# Mutating a helical minibinder against a DUF6455 protein

The target was a DUF6455 domain-containing protein from Shimia gijangensis: MKDVKKPKGYIGLMERMAEHMGIDLTQCQDELGISPFTIERMMEKCSACGESADCVSILSQPQTADSEQPPSYCCNRKVLMHLARSTAKSD

The starting design was a minibinder of 92 residues: SRRRIIKELQYINHLILRQAWKLKKAHGKDPKKARKYRREVDRLLRKLIRVAKKLGDKRVLRRLEEFSNNHLRLIFENEPEEVDLKFHDIVN

Folding the sequences together gives this model.
Amino acid sequence: MKDVKKPKGYIGLMERMAEHMGIDLTQCQDELGISPFTIERMMEKCSACGESADCVSILSQPQTADSEQPPSYCCNRKVLMHLARSTAKSD
Amino acid sequence: SRRRIIKELQYINHLILRQAWKLKKAHGKDPKKARKYRREVDRLLRKLIRVAKKLGDKRVLRRLEEFSNNHLRLIFENEPEEVDLKFHDIVN
Repeated sequence: MKDVKKPKGYIGLMERMAEHMGIDLTQCQDELGISPFTIERMMEKCSACGESADCVSILSQPQTADSEQPPSYCCNRKVLMHLARSTAKSD
Repeated sequence: SRRRIIKELQYINHLILRQAWKLKKAHGKDPKKARKYRREVDRLLRKLIRVAKKLGDKRVLRRLEEFSNNHLRLIFENEPEEVDLKFHDIVN
């Protein structure tokens, strides 16, 4: 816990995109055991992303069935899609 | 219990990822540190297998042994978060 660093009082774009996709990041860590290091890496990739304006625009839209996929340019696309499947369970 | 052992495996994997990241950053730049971090990764991988044997699940053990044998390659060929996901596909 002490080693996890979060921005003060706000949710970053990576966390917002995960939430938009229906991913519970707390559940990923607590139940699936996803390493806090993985979360840190994903946040760092997102902070260096040059597509933040488009990402914000997508996040301003209501969640739909298409919300299960991040934008094609997302540095975290592969990992986010994997987590979405893991937390959604099979249909 | 199985759940307690899985949590221990997850914690060891977390420690491995941190050391493997340090190894990846030191590789080709600081041979002394790279050797140090490599030894730590190897030690933790041996611990991972030792703990995995406690599960009594031969299928999971076999897959974790394969993961351990390929770990260095996986870390250098992939992002660390991708290696983390491969670990969780084995134990979950």

The target site ran from L32 through the G33–S35 loop into a helix bearing P36, F37, T38, E40, R41 and K45, and included V79, H82 and L83 from a later helical stretch. The binder faced it mainly with helices 1 and 4. All structures and binding outcomes described here were predicted by computer rather than measured. Each candidate was built from the running best and compared with it.

## Q10Y/L85T

Q10Y/L85T moved predicted affinity up, and this candidate became the running best. In helix 1, Q10 had hydrogen-bonded to the backbone of target L32. Y10 bonded instead to the backbone of E31 and lay against L32 and G33, a surface plausibly suited to an aromatic ring. In helix 4, T85 kept leucine's contacts with target V79 and H82. Neither mutation was tested alone.

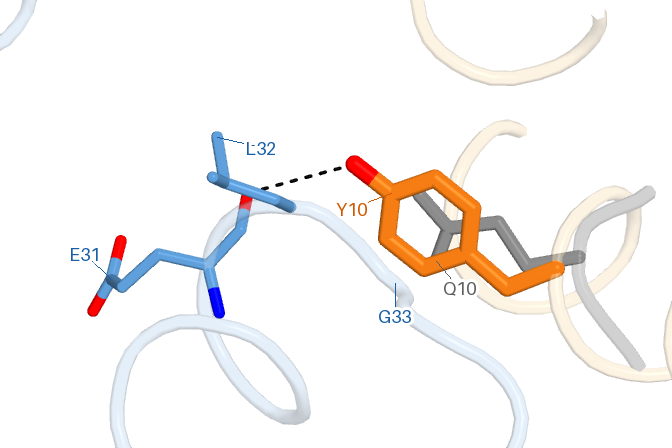
Q10Y beside target E31, L32 and G33, with the old side chain gray, the new one orange and target residues blue. Dashes in these pictures mark polar contacts in a single prediction; the text follows the consensus of the predictions, so the two can differ.

## H14D/R59K/E79D

The model suggested that H14D/R59K/E79D left affinity higher than before, and all three were carried forward. D14 retained histidine's contacts with target S35 and P36 and added a hydrogen bond to the F37 backbone, as suits a carboxylate near the start of a helix. In a binder loop, D79 formed a salt bridge with target K45, which E79 had only grazed. K59, in helix 3, stayed off the interface, while binder R18 gained a salt bridge with target E40.

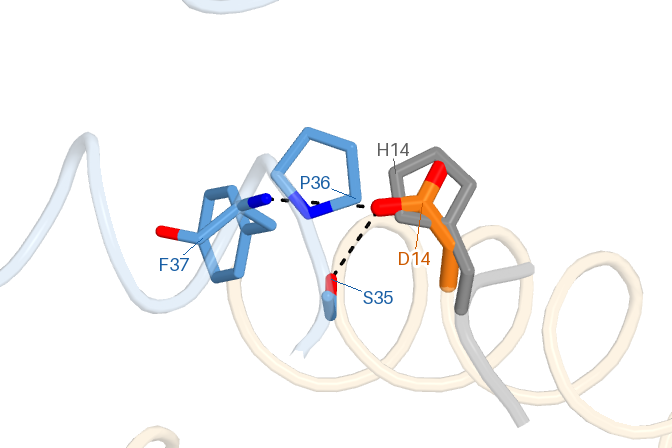
H14D beside target S35, P36 and F37.

## Y10F/L17I

When Y10F/L17I was introduced, the predicted verdict for binding was impairment. F10 lacked the hydroxyl but still lay against target L32 and G33, now also E31, and I17 in helix 1 still met target F37. However, binder D14 and P80 both lost their contacts with F37, suggesting that these conservative mutations had shifted the fit.

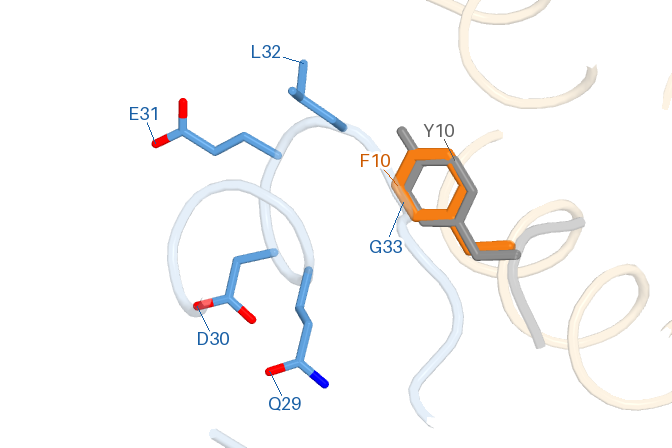
Y10F beside target residues Q29 to G33.

## N13H/L17V

N13H/L17V sent predicted affinity sharply down. In helix 1, H13 lost asparagine's faint contact with target S35, while V17 still reached F37. Binder D14 and P80 again let go of F37, and R18 lost its bridge to target E40, so the cost may have arisen among neighbouring residues.

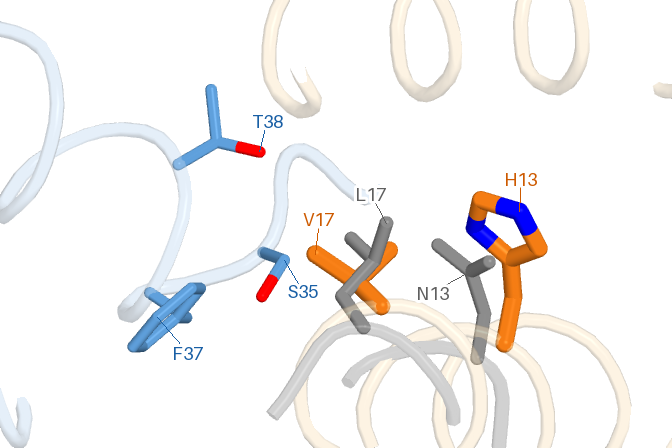
N13H/L17V beside target S35, F37 and T38.

## R18F/D84I

The model placed affinity far lower after R18F/D84I and could not position the binder reliably. R18 had paired with target E40, and D84, in helix 4, had hydrogen-bonded to target S35 and T38. Hydrophobic side chains could supply neither interaction, but the two effects were not separated.

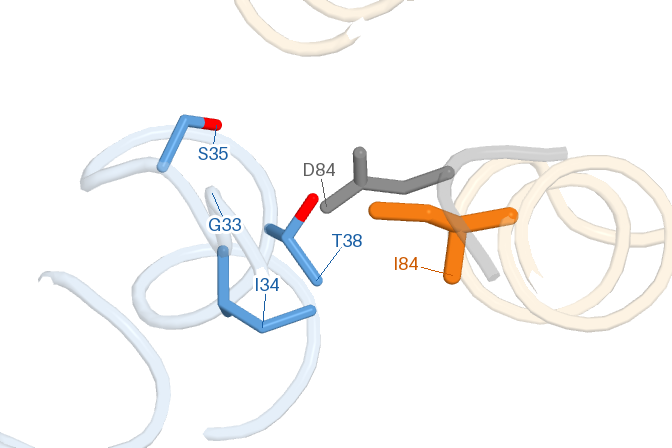
D84I beside target G33, I34, S35 and T38.

## E81Q/E82N/H88R

With E81Q/E82N/H88R in helix 4, the computed verdict was severe impairment. Q81 stayed against target T38 and V79 but lost the salt bridge to K45, and N82 remained peripheral. R88 gained hydrogen bonds to target L32 and H82. Removing acids and adding arginine near a basic patch may have outweighed those gains.

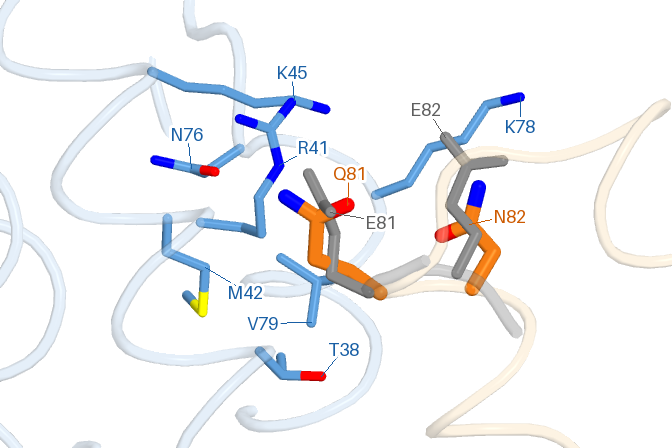
E81Q/E82N beside target T38, K45, K78 and V79.

## D14N/L17D

Predicted affinity fell steeply with D14N/L17D. N14 kept its hydrogen bond to target S35 but not that to the F37 backbone. D17 also bonded to S35, yet set a charge against F37, where shedding water was probably costly. Farther away, binder D89 lost its bond to target H82.

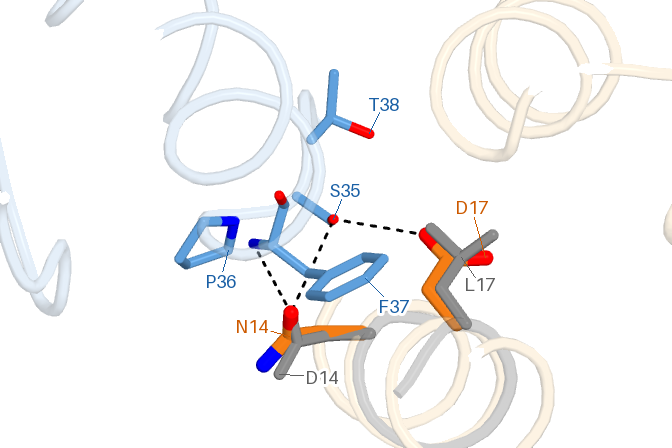
D14N/L17D beside target S35, P36, F37 and T38.

## K7L/L17A/D79N

The model suggested that K7L/L17A/D79N left affinity much lower, with no dependable arrangement of the complex. K7, in helix 1, had only brushed target D30. Alanine offered less surface to target F37 and asparagine removed a charge facing K45, either of which could have contributed.

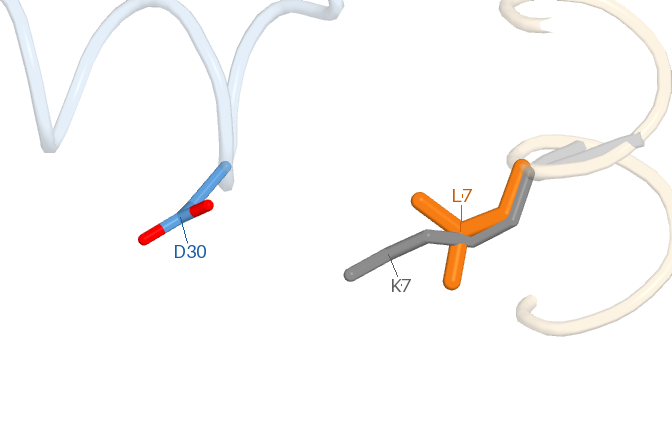
K7L near target D30, with the variant laid onto the earlier design's pose.

## P80L/D84I/N92Q

For P80L/D84I/N92Q, the predicted verdict was essentially no change, and the running best was retained. In helix 4, L80 lost most of proline's contact with target F37 and R41, while I84 traded hydrogen bonds for nonpolar contact with target I34 and T38. Terminal Q92 bonded to target S86 instead of L32. D84I was thus tolerable in this company, which cast suspicion on R18F in the earlier pair, although the R18 salt bridge disappeared here too.

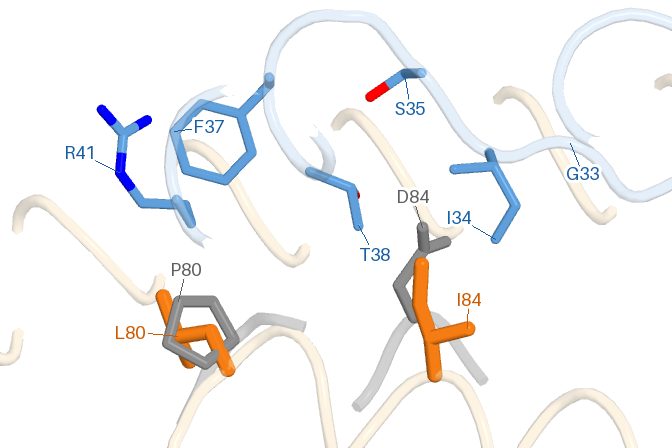
P80L/D84I beside target I34, S35, F37, T38 and R41.

## Y10R/D14F/L17V/D84R

Y10R/D14F/L17V/D84R drove predicted affinity far down and left the binding geometry uncertain. Both aspartates that had bonded around target S35 became bulky residues, and the ring against target L32 became a charged chain. Crowding and lost hydrogen bonds were plausible causes.

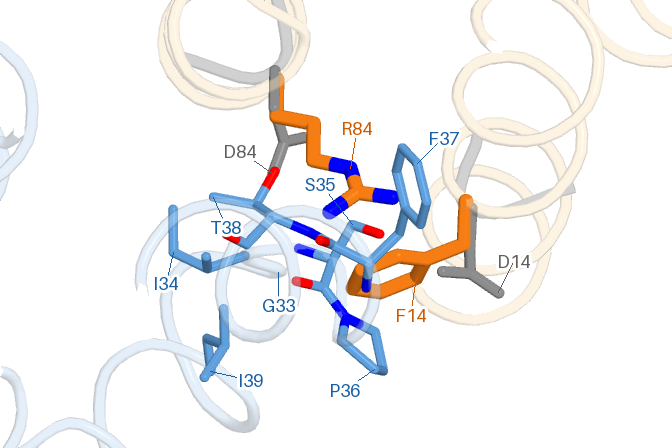
D14F/D84R near target G33 to I39, with the variant laid onto the earlier design's pose.

## D14I/L17T/D79Q/E81V

Modelled affinity was far lower after D14I/L17T/D79Q/E81V, and no trustworthy complex emerged. The candidate lacked both acids that had paired with target K45, as well as the aspartate that had bonded to S35 and F37. It probably weakened two parts of the interface at once.

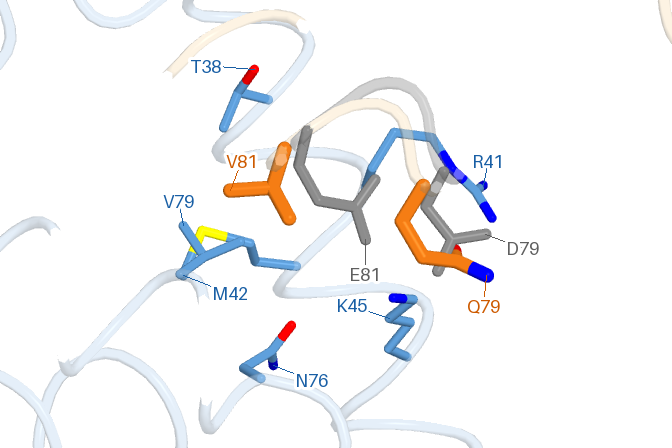
D79Q/E81V near target T38, R41, K45 and V79, superimposed on the earlier design's pose.

## W21F/H88Q

When W21F/H88Q was introduced, predicted binding was about the same, and the mutations were not kept. In helix 1, F21 covered target F37 and R41 as tryptophan had, suggesting that a smaller ring sufficed. Q88 left target L32, stayed against I34 and hydrogen-bonded to H82, while binder D89 lost its own bond to that histidine.

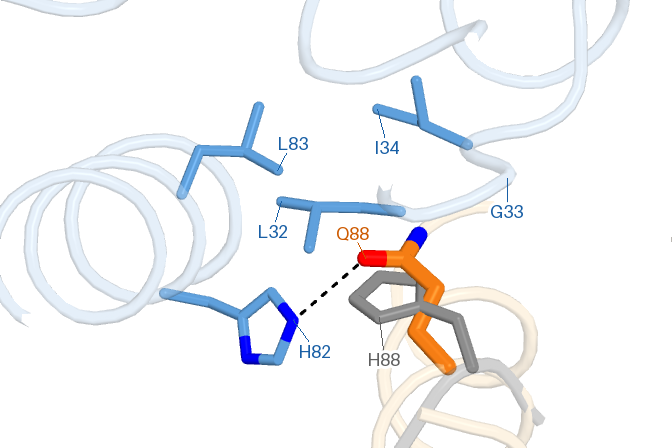
H88Q beside target L32, I34 and H82.

## L17F/E81Q/T85V/D89N

L17F/E81Q/T85V/D89N brought predicted affinity down heavily, without a reliable placement of the binder. The original residues had contacted target F37, K45, V79 and H82, among others. A larger side chain at binder position 17 and a neutral one at 81 were possible liabilities, but neither was isolated.

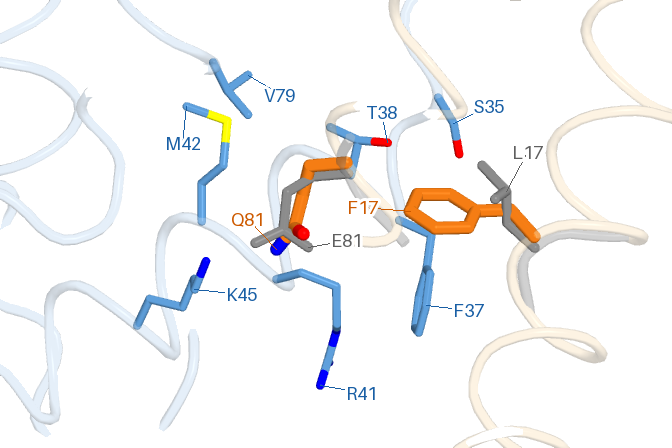
L17F/E81Q beside target F37, T38, K45 and V79.

## D14Q/L17F/P80T/E81N

The model indicated much weaker affinity for D14Q/L17F/P80T/E81N and did not settle on a convincing complex. Binder D14, L17 and P80 had all engaged target F37, and E81 had paired with K45. Reshaping the surroundings of F37 while removing two negative charges may have been too much to accommodate.

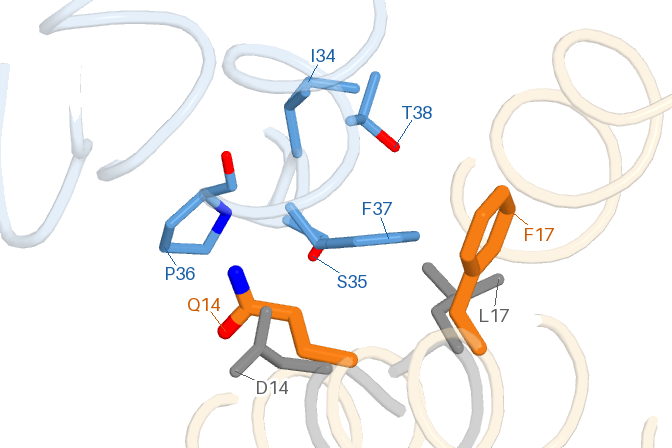
D14Q/L17F near target I34 to T38, superimposed on the earlier design's pose.

## L17F/E82I/N92I

With L17F/E82I/N92I, the computed verdict was a large impairment. F17 still met target F37, and I82 made closer contact with target K78 and V79. I92 remained against target L32 but lost the hydrogen bond to its backbone. These modest differences did not explain the size of the decline.

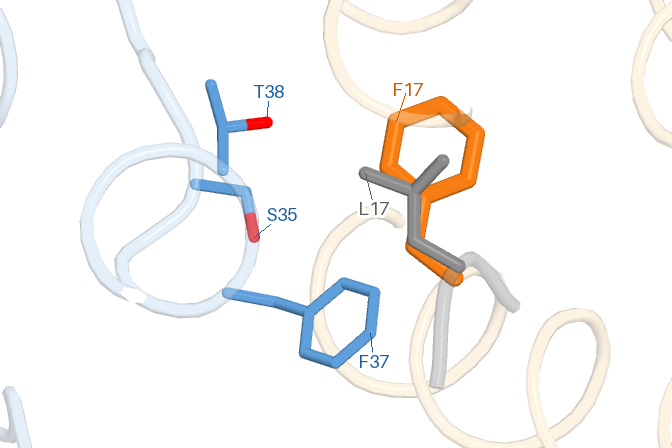
L17F beside target S35, F37 and T38.

## E82A/T85V

E82A/T85V moved predicted affinity down. A82 lost glutamate's marginal contact with target K78 and V79, and V85 kept target H82 but no longer reached V79. Binder E81 also lay less closely against target K45. Helix 4 may therefore have sat more loosely.

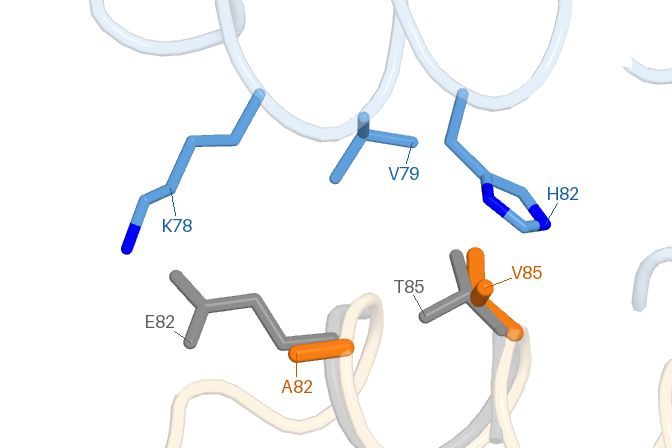
E82A/T85V beside target K78, V79 and H82.

## Q19K/H27R/T85L/H88S

The model suggested that Q19K/H27R/T85L/H88S left affinity higher than before, making this the running best. The restored L85 reached target L83 as well as V79 and H82. S88 exchanged histidine's broader packing for a hydrogen bond to the backbone of target L32, and its small size perhaps made room for leucine. K19 in helix 1 and R27 in a loop made no lasting target contact. The gain came despite looser contact between binder L17 and target F37.

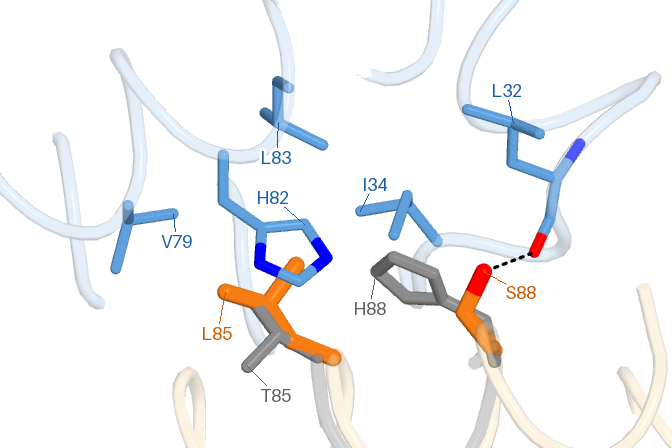
T85L/H88S beside target L32, I34, V79, H82 and L83.

## R18Y/E81N/L85G/N92R

For R18Y/E81N/L85G/N92R, the predicted verdict was severe impairment, and the binder's position was unresolved. The mutations removed charges that had paired with target E40 and K45. Glycine also deleted the side chain facing target V79, H82 and L83, and may have destabilized helix 4.

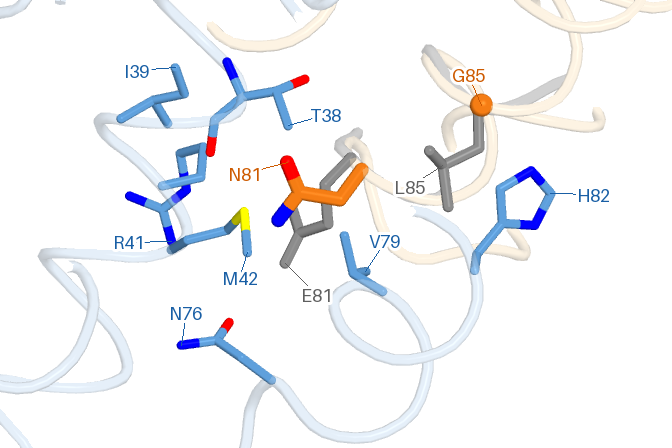
E81N/L85G near target T38, V79 and H82, with the variant laid onto the earlier design's pose.

## L17F/E81Q/D84N

Predicted affinity dropped sharply with L17F/E81Q/D84N. F17 rested on target F37 and N84 extended its hydrogen bonding to target G33, but Q81 lost the K45 salt bridge. Binder K7 and D89 also lost bonds to target D30 and H82, respectively. The added neutral bonds apparently could not offset these losses.

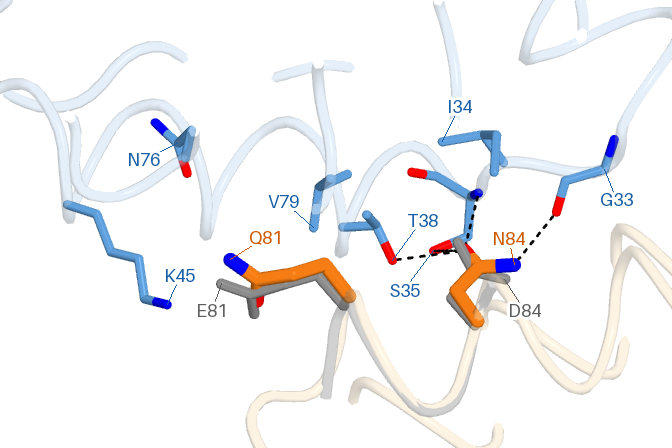
E81Q/D84N beside target G33, S35, T38, K45 and V79.

## Q10Y/H14D/Q19K/H27R/R59K/E79D/H88S in combination

The best design overall carried these seven mutations: SRRRIIKELYYINDLILRKAWKLKKARGKDPKKARKYRREVDRLLRKLIRVAKKLGDKKVLRRLEEFSNNHLRLIFENDPEEVDLKFSDIVN

Its predicted binding was far better than that of the starting design, and its interface was modelled with confidence.

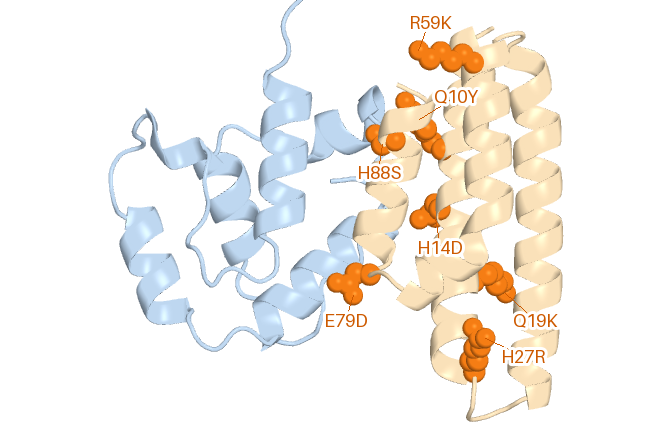
The final complex, with the target pale blue, the binder pale orange and side chains differing from the start as orange spheres.

Because mutations always came in groups, the preferences of single positions remained inferences. Along binder helix 1, the predictions favored tyrosine at 10 against target E31–G33, aspartate at 14 beside S35 and P36, arginine at 18 opposite E40, and an aromatic ring at 21 over F37 and R41. In and around helix 4, they favored acids at binder positions 79 and 81 for target K45, and leucine at 85 against V79, H82 and L83 when accompanied by serine at 88. Binder K7, D84, D89 and N92 supplied further hydrogen bonds and P80 added packing, although 80, 84 and 92 tolerated one joint replacement.

The predictions disfavored every candidate that replaced binder D14, L17, R18 or E81, even though L17 itself only skimmed the target in the final complex. Overall, they favored keeping that leucine, presenting short polar side chains to the target's S35 region, placing nonpolar surface against F37 and V79, and preserving negative charge opposite K45.